# Nanobody variants against a Ruminococcus DUF960 protein

The nanobody covers a mixed surface on its target, a DUF960 domain-containing protein from Ruminococcus. A helical stretch carrying both nonpolar and charged side chains lies beside a strand rich in methionine and phenylalanine.

Target sequence: MGYRFDGNKYITSGIEAEIPLAIQIMMFESLALMERKAGELDRLQVFRLTTTEKDGTFLLNIRHEQEIPEASMDFFMPVDAAINTKVYIIDDVDHVTMLLAEEY

Starting nanobody (VHH): QWQLVESGGGLVQAGGSLRLSCTASGFTFDLSWMGWYRQTAGNEREWVAFILLLGDAFYADSVEGRFTISRDNAKNTVYLQMNSLKPEDTAVYYCAASEADDDPSDEYPYWGQGTPVTVSS

Modelled complex:
Amino acid sequence: MGYRFDGNKYITSGIEAEIPLAIQIMMFESLALMERKAGELDRLQVFRLTTTEKDGTFLLNIRHEQEIPEASMDFFMPVDAAINTKVYIIDDVDHVTMLLAEEY
Amino acid sequence: QWQLVESGGGLVQAGGSLRLSCTASGFTFDLSWMGWYRQTAGNEREWVAFILLLGDAFYADSVEGRFTISRDNAKNTVYLQMNSLKPEDTAVYYCAASEADDDPSDEYPYWGQGTPVTVSS
């Protein structure tokens, strides 16, 4: 039985400033995908956001990872601006926090 | 082999409505985001709407309040209900999807071939 991620959801000021709302919601929804893929959720969920530019179009890769059980998956999404950062979602039992890795 | 097939485009007068459909096939995975983009001649594709796994929907400012995206997971189909159409909505509309993937070297989303929409005044 893994972590539930069912407490109230919070984001840091860094997330609010740097990550568009649609991407924030996609990362939270990705927890359900990870649980289906891996069978259970680790306390720490890691998202690596990298952007490539090709022919004037930005393509965002969101790589969602967890350590135990080890699992990963990738999403690709066209975006208006480059995003290159690392994000955590952490289950602290009564609440769930999304933060930039640099804020940890 | 995956496939996205758009339908429902056409000619409509300003103020009218159209409903676009996009049916996905060939996906072996349970889950993807799906969305709509549009493109006019000589311009880059512009996002219009996304619908995420749990049904959360997001819209470009230019269409919010007029367009509604929805998804029927049993039919693997996404819809775009376009109301109060304006001449500025004239474009080719493309369906897009991205599924979960273990291999980061795969660079997509998947795209359909597009369905043209013309809004006359």

All structures here are predicted, and every binding outcome is calculated from them rather than measured. Numbering is sequential along each chain and follows no antibody scheme.

## Mutant 1: L54F

Binder L54, in CDR2, rests against the target's helical E29 and hydrogen-bonds to it through the backbone. With L54F the modelled interface improves, and the edit is kept.

F54 makes the same contacts, while binder W33 gains a hydrogen bond to target E29 and binder D56 leaves target I25. The contacts at position 54 alone do not explain the gain.

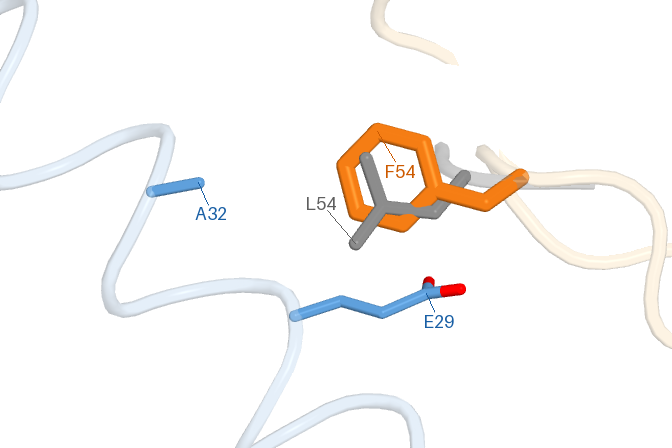
L54F beside target E29 and A32, with the old side chain gray, the new one orange and target residues blue. Here and below, any dashes link polar atoms that lie close in one sampled model; some don't hold up in repeat predictions, and the text doesn't count them.

## Mutant 2: A100V and Y108V

In CDR3, A100 grazes target L33, M73, D74 and F75, while Y108 lies on target F76. Changing both to valine leaves the modelled interaction about level, and neither edit is kept.

V100 sits more firmly on target L33, M73 and F75, and V108 still reaches F76. Binder W33 loses its hydrogen bond, so gains and losses may cancel.

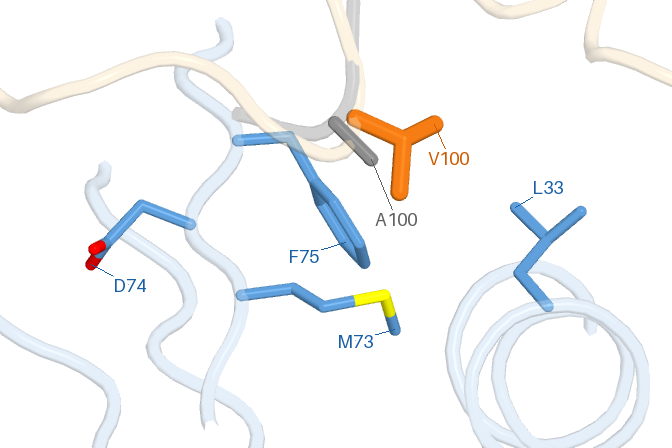
A100V with target L33, M73, D74 and F75.

## Mutant 3: L52R

L52R replaces a CDR2 leucine nestled against target I25, M26 and E29. The calculation strongly disfavors it, and leucine stays.

No reliable binding pose emerges. Despite the nearby glutamate, a long charged side chain is probably hard to bury against this largely nonpolar patch.

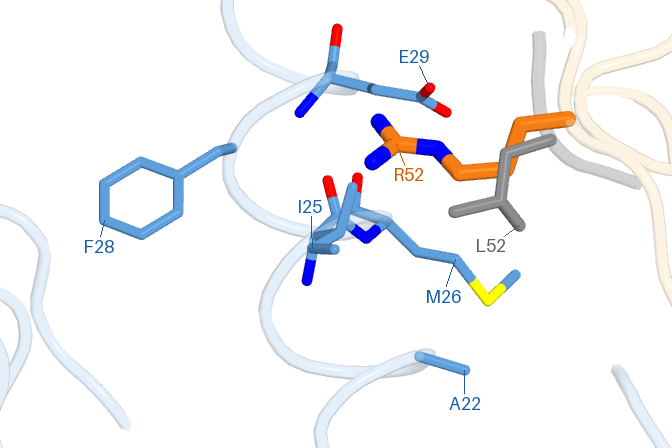
L52R laid onto the earlier design's pose, near target I25, M26 and E29.

## Mutant 4: F54M

F54M puts a flexible chain in place of the CDR2 ring that contacts target E29. Predicted binding is essentially unchanged, so F54 remains.

M54 retains the backbone hydrogen bond to E29, although neither it nor binder L52 now packs there. That packing seems to contribute little.

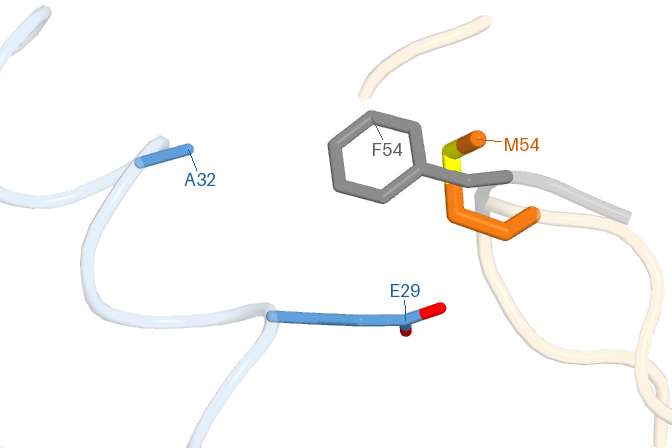
F54M beside target E29 and A32.

## Mutant 5: L31D and A100P

Binder L31, in CDR1, leans on target R36, and A100 only brushes target L33 and the strand. The double mutant is a better predicted binder and becomes the best design so far.

D31 forms a salt bridge with target R36 and touches L33, while P100 settles against target L33, M73 and F75. Charge pairing could help, as could a proline that fills space and stiffens CDR3, but their shares cannot be separated.

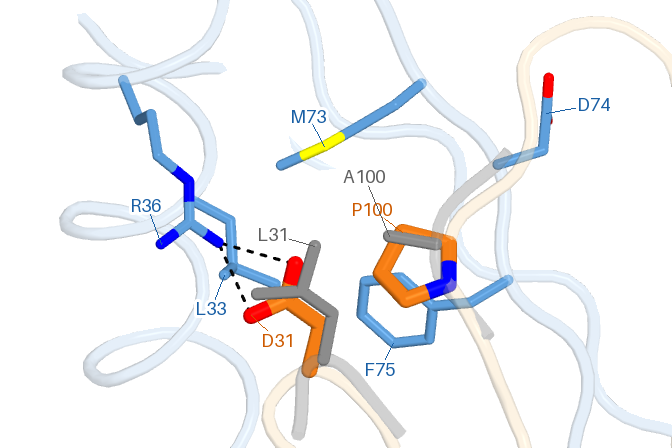
L31D and A100P with target L33, R36, M73 and F75.

## Mutant 6: W33I

W33I shrinks a CDR1 residue that contacts target M26, L33 and F75 and hydrogen-bonds to E29. The modelled interaction gets stronger, and I33 is carried forward.

I33 lies against target M26 and M77. Binder W47 and F50 now reach target P78, and W47 hydrogen-bonds to target D80. Meanwhile binder Y37 leaves P78, and CDR2 loses some contact with target E29. The smaller hydrophobe may let the nanobody seat itself differently.

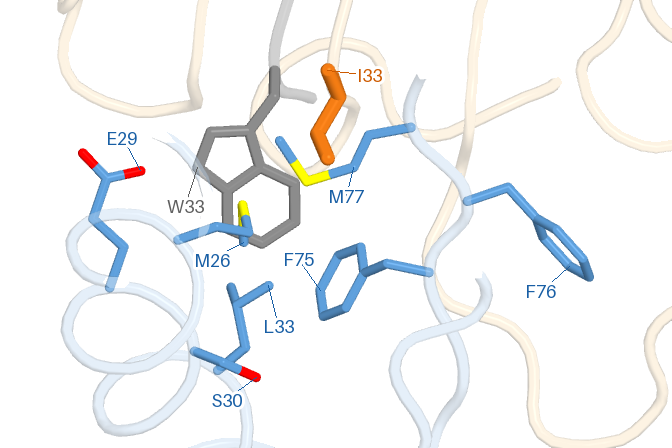
W33I among target M26, E29, L33, F75 and M77.

## Mutant 7: I33A and P100L

I33A trims the side chain on target M26 and M77, while P100L replaces a proline that, in the current model, only skims target L33 and the strand. The modelled interface deteriorates sharply, and both edits are dropped.

A33 has no consistent target contact, whereas L100 meets target M73 and F75. Lost packing at binder position 33 is a plausible cause, though removing the proline may also matter.

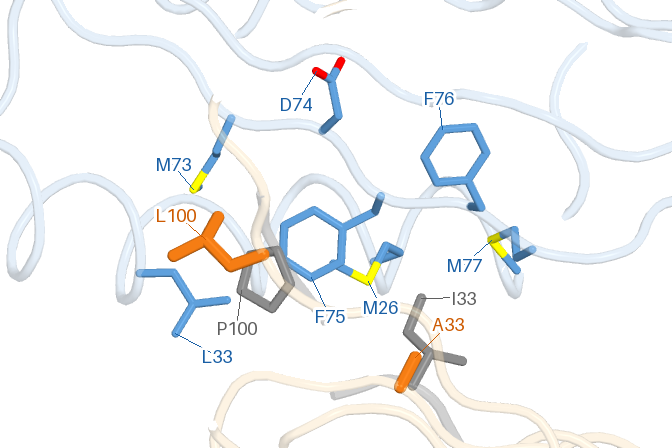
I33A and P100L with target M26, M73, F75 and M77.

## Mutant 8: L52M and D106E

Binder L52 now covers target A22, I25 and M26, and D106 in CDR3 makes a backbone hydrogen bond to target K54. This mutant is a far poorer predicted binder and is set aside.

M52 trades target I25 for M77, and E106 finds no steady partner. Either a poorer fit on the helix or the lost hydrogen bond could be responsible.

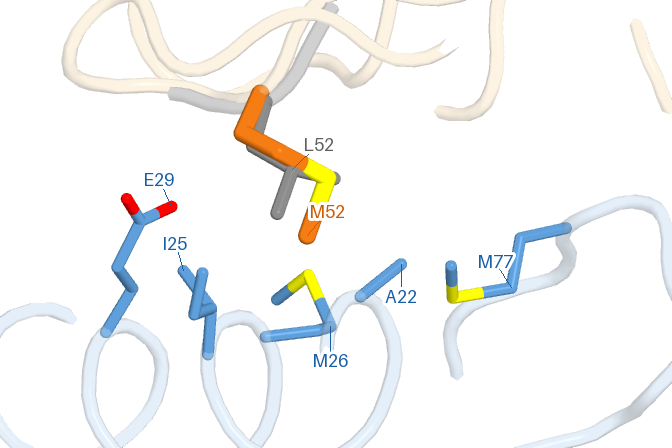
L52M near target A22, I25, M26 and M77.

## Mutant 9: L53K and P100V

In CDR2, L53 contacts target M26 and L33, with its backbone bonded to E29; binder P100 lightly touches the strand. The pair is heavily disfavored by the calculation, leaving the best design so far unchanged.

The complex cannot be placed with confidence. Since V100 is tolerated in mutant 2, a lysine against nonpolar residues is the likelier problem, although it is not tested alone.

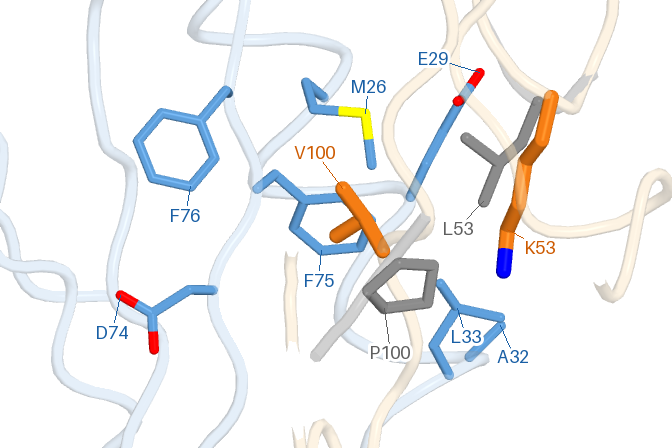
L53K and P100V laid onto the earlier design's pose, near target M26, E29, L33 and F75.

## Mutant 10: D101A

Binder D101, in CDR3, pairs backbone to backbone with target D74. D101A makes no appreciable difference to the modelled interaction and is not retained.

The hydrogen bond survives, as expected for a main-chain contact, suggesting that the binder's carboxylate is dispensable.

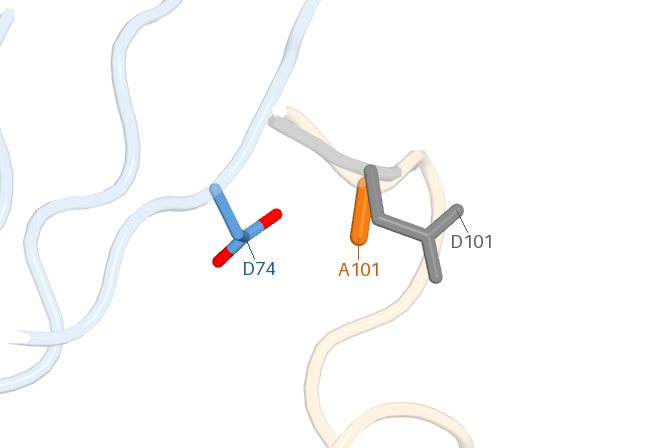
D101A beside target D74.

## Mutant 11: F54L and D101V

F54L returns leucine to the position against target E29, and D101V changes the residue paired with target D74. The calculation favors this mutant, and both edits go forward.

L54 still touches E29. V101 adds packing on D74 to the backbone bond, and binder Y108 gains target F75. Valine's preference for extended backbones may suit this pairing, but neither edit is isolated here.

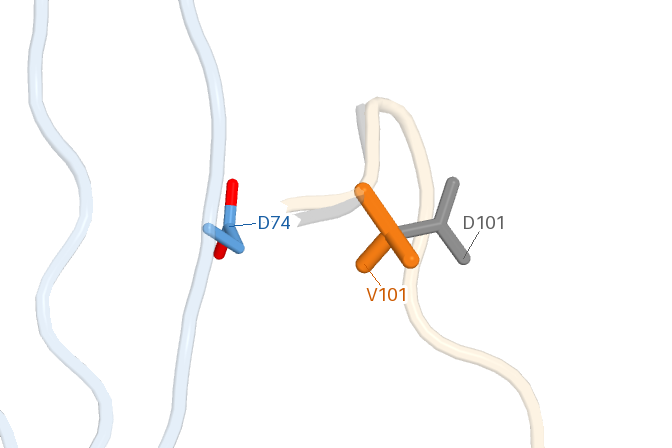
D101V beside target D74.

## Mutant 12: D102G

D102G removes the CDR3 side chain that forms a salt bridge with target K37. The modelled interface holds steady, and D102 stays.

G102 makes only glancing contact with target S72 and D74. The bridge apparently adds little, perhaps because water competes for both charges.

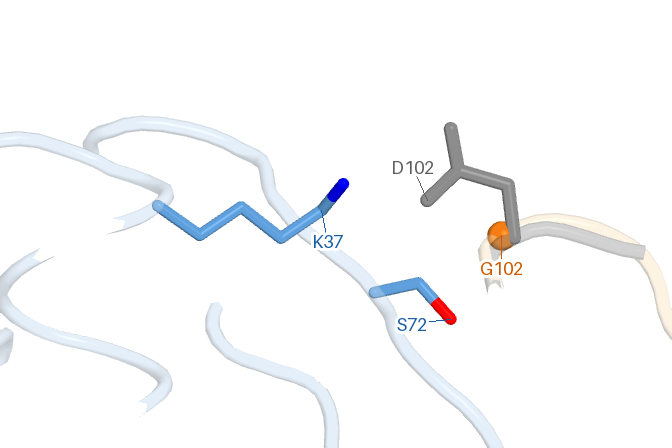
D102G near target K37 and S72.

## Mutant 13: D102E

D102E lengthens the same acidic partner of target K37. The calculation shows no clear preference, so the edit is not adopted.

E102 keeps the bridge and also lies along K37, but binder I33 loses target F75 and V101 loses its packing on target D74. The result again suggests a permissive position.

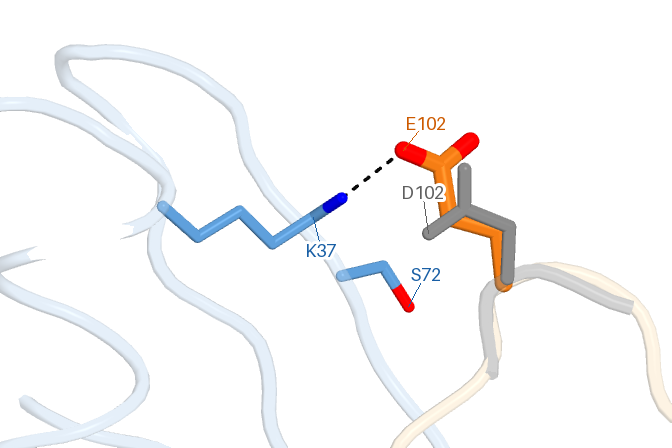
D102E near target K37 and S72.

## Mutant 14: L54K

L54K places a positive charge where the binder's leucine touches target E29. Predicted binding stays about the same, and leucine is retained.

The lysine contacts E29 without forming a salt bridge, and binder D56 regains target I25. Merely bringing opposite charges close seems insufficient.

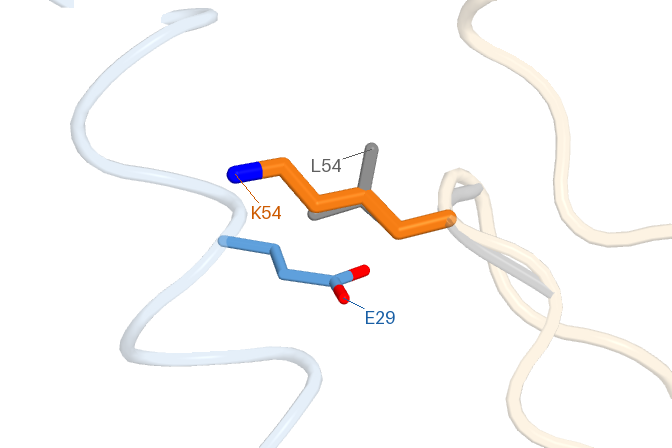
L54K beside target E29.

## Mutant 15: L54G and V101T

L54G removes the side chain on target E29, while V101T adds a hydroxyl at the contact with target D74. The modelled interaction is neither clearly stronger nor weaker, and the best design so far stands.

G54 hydrogen-bonds to E29 through its backbone, and T101 preserves both of valine's contacts, probably through its similar shape. Some packing on target M73 and F75 disappears without evident net cost.

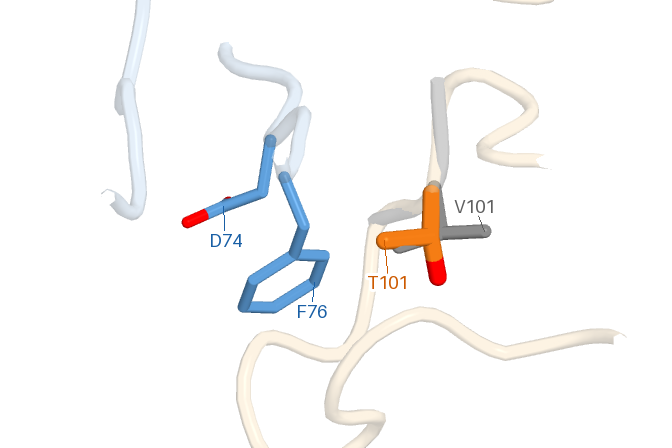
V101T with target D74 and F76.

## Mutant 16: P100D and V101K

These edits charge two CDR3 neighbors: P100, which rests on target M73, and V101, which pairs with target D74. The modelled interaction gets weaker, and neither is kept.

D100 bridges to target K37, contacts M73 and F75, and hydrogen-bonds to the D74 backbone. However, K101 loses the main-chain pairing, binder R45 loses its bond to target T57, and binder Y108 leaves F75. These losses may outweigh the new polar contacts.

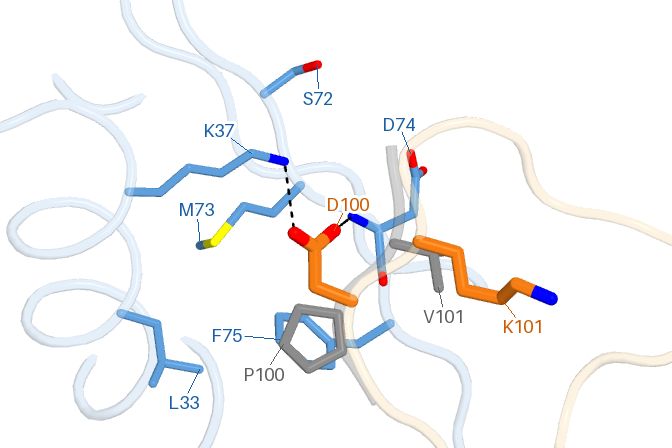
P100D and V101K with target K37, M73, D74 and F75.

## The final design and what the target wants

Mutant 11 is the best overall, a far better predicted binder than the start, with a confidently modelled interface. It carries L31D, W33I, A100P and D101V, with position 54 back at leucine.

Final sequence: QWQLVESGGGLVQAGGSLRLSCTASGFTFDDSIMGWYRQTAGNEREWVAFILLLGDAFYADSVEGRFTISRDNAKNTVYLQMNSLKPEDTAVYYCAASEPVDDPSDEYPYWGQGTPVTVSS

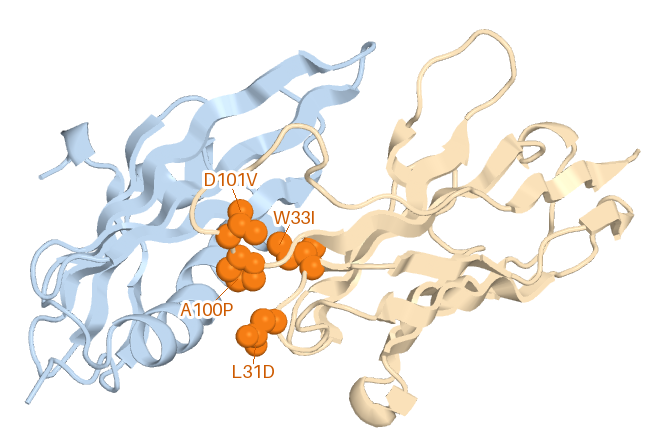
The final complex, with the target pale blue, the binder pale orange and side chains that differ from the start as orange spheres.

The predictions favor a nonpolar center, with binder I33, F50, L52 and L53 covering target A22, I25, M26, L33, F75 and M77. Isoleucine is preferred to tryptophan at binder position 33, and leucine fares best among the residues tried at 52 and 53. Framework W47 extends the interface to target P78 and D80.

Along the target strand, the favored models bond binder S98 and V101 to the backbones of F76 and D74, with binder P104, Y108 and P109 gathered around F76. They also carry an acid at 31 facing target R36, proline at 100 and a small branched residue at 101, although each arrives in a paired edit. Binder positions 54 and 102 tolerate varied side chains.

The calculations argue most directly against arginine at binder position 52. Paired edits also caution against lysine at 53, alanine at 33, methionine at 52 with glutamate at 106, and gaining a salt bridge at the expense of backbone pairing with target D74.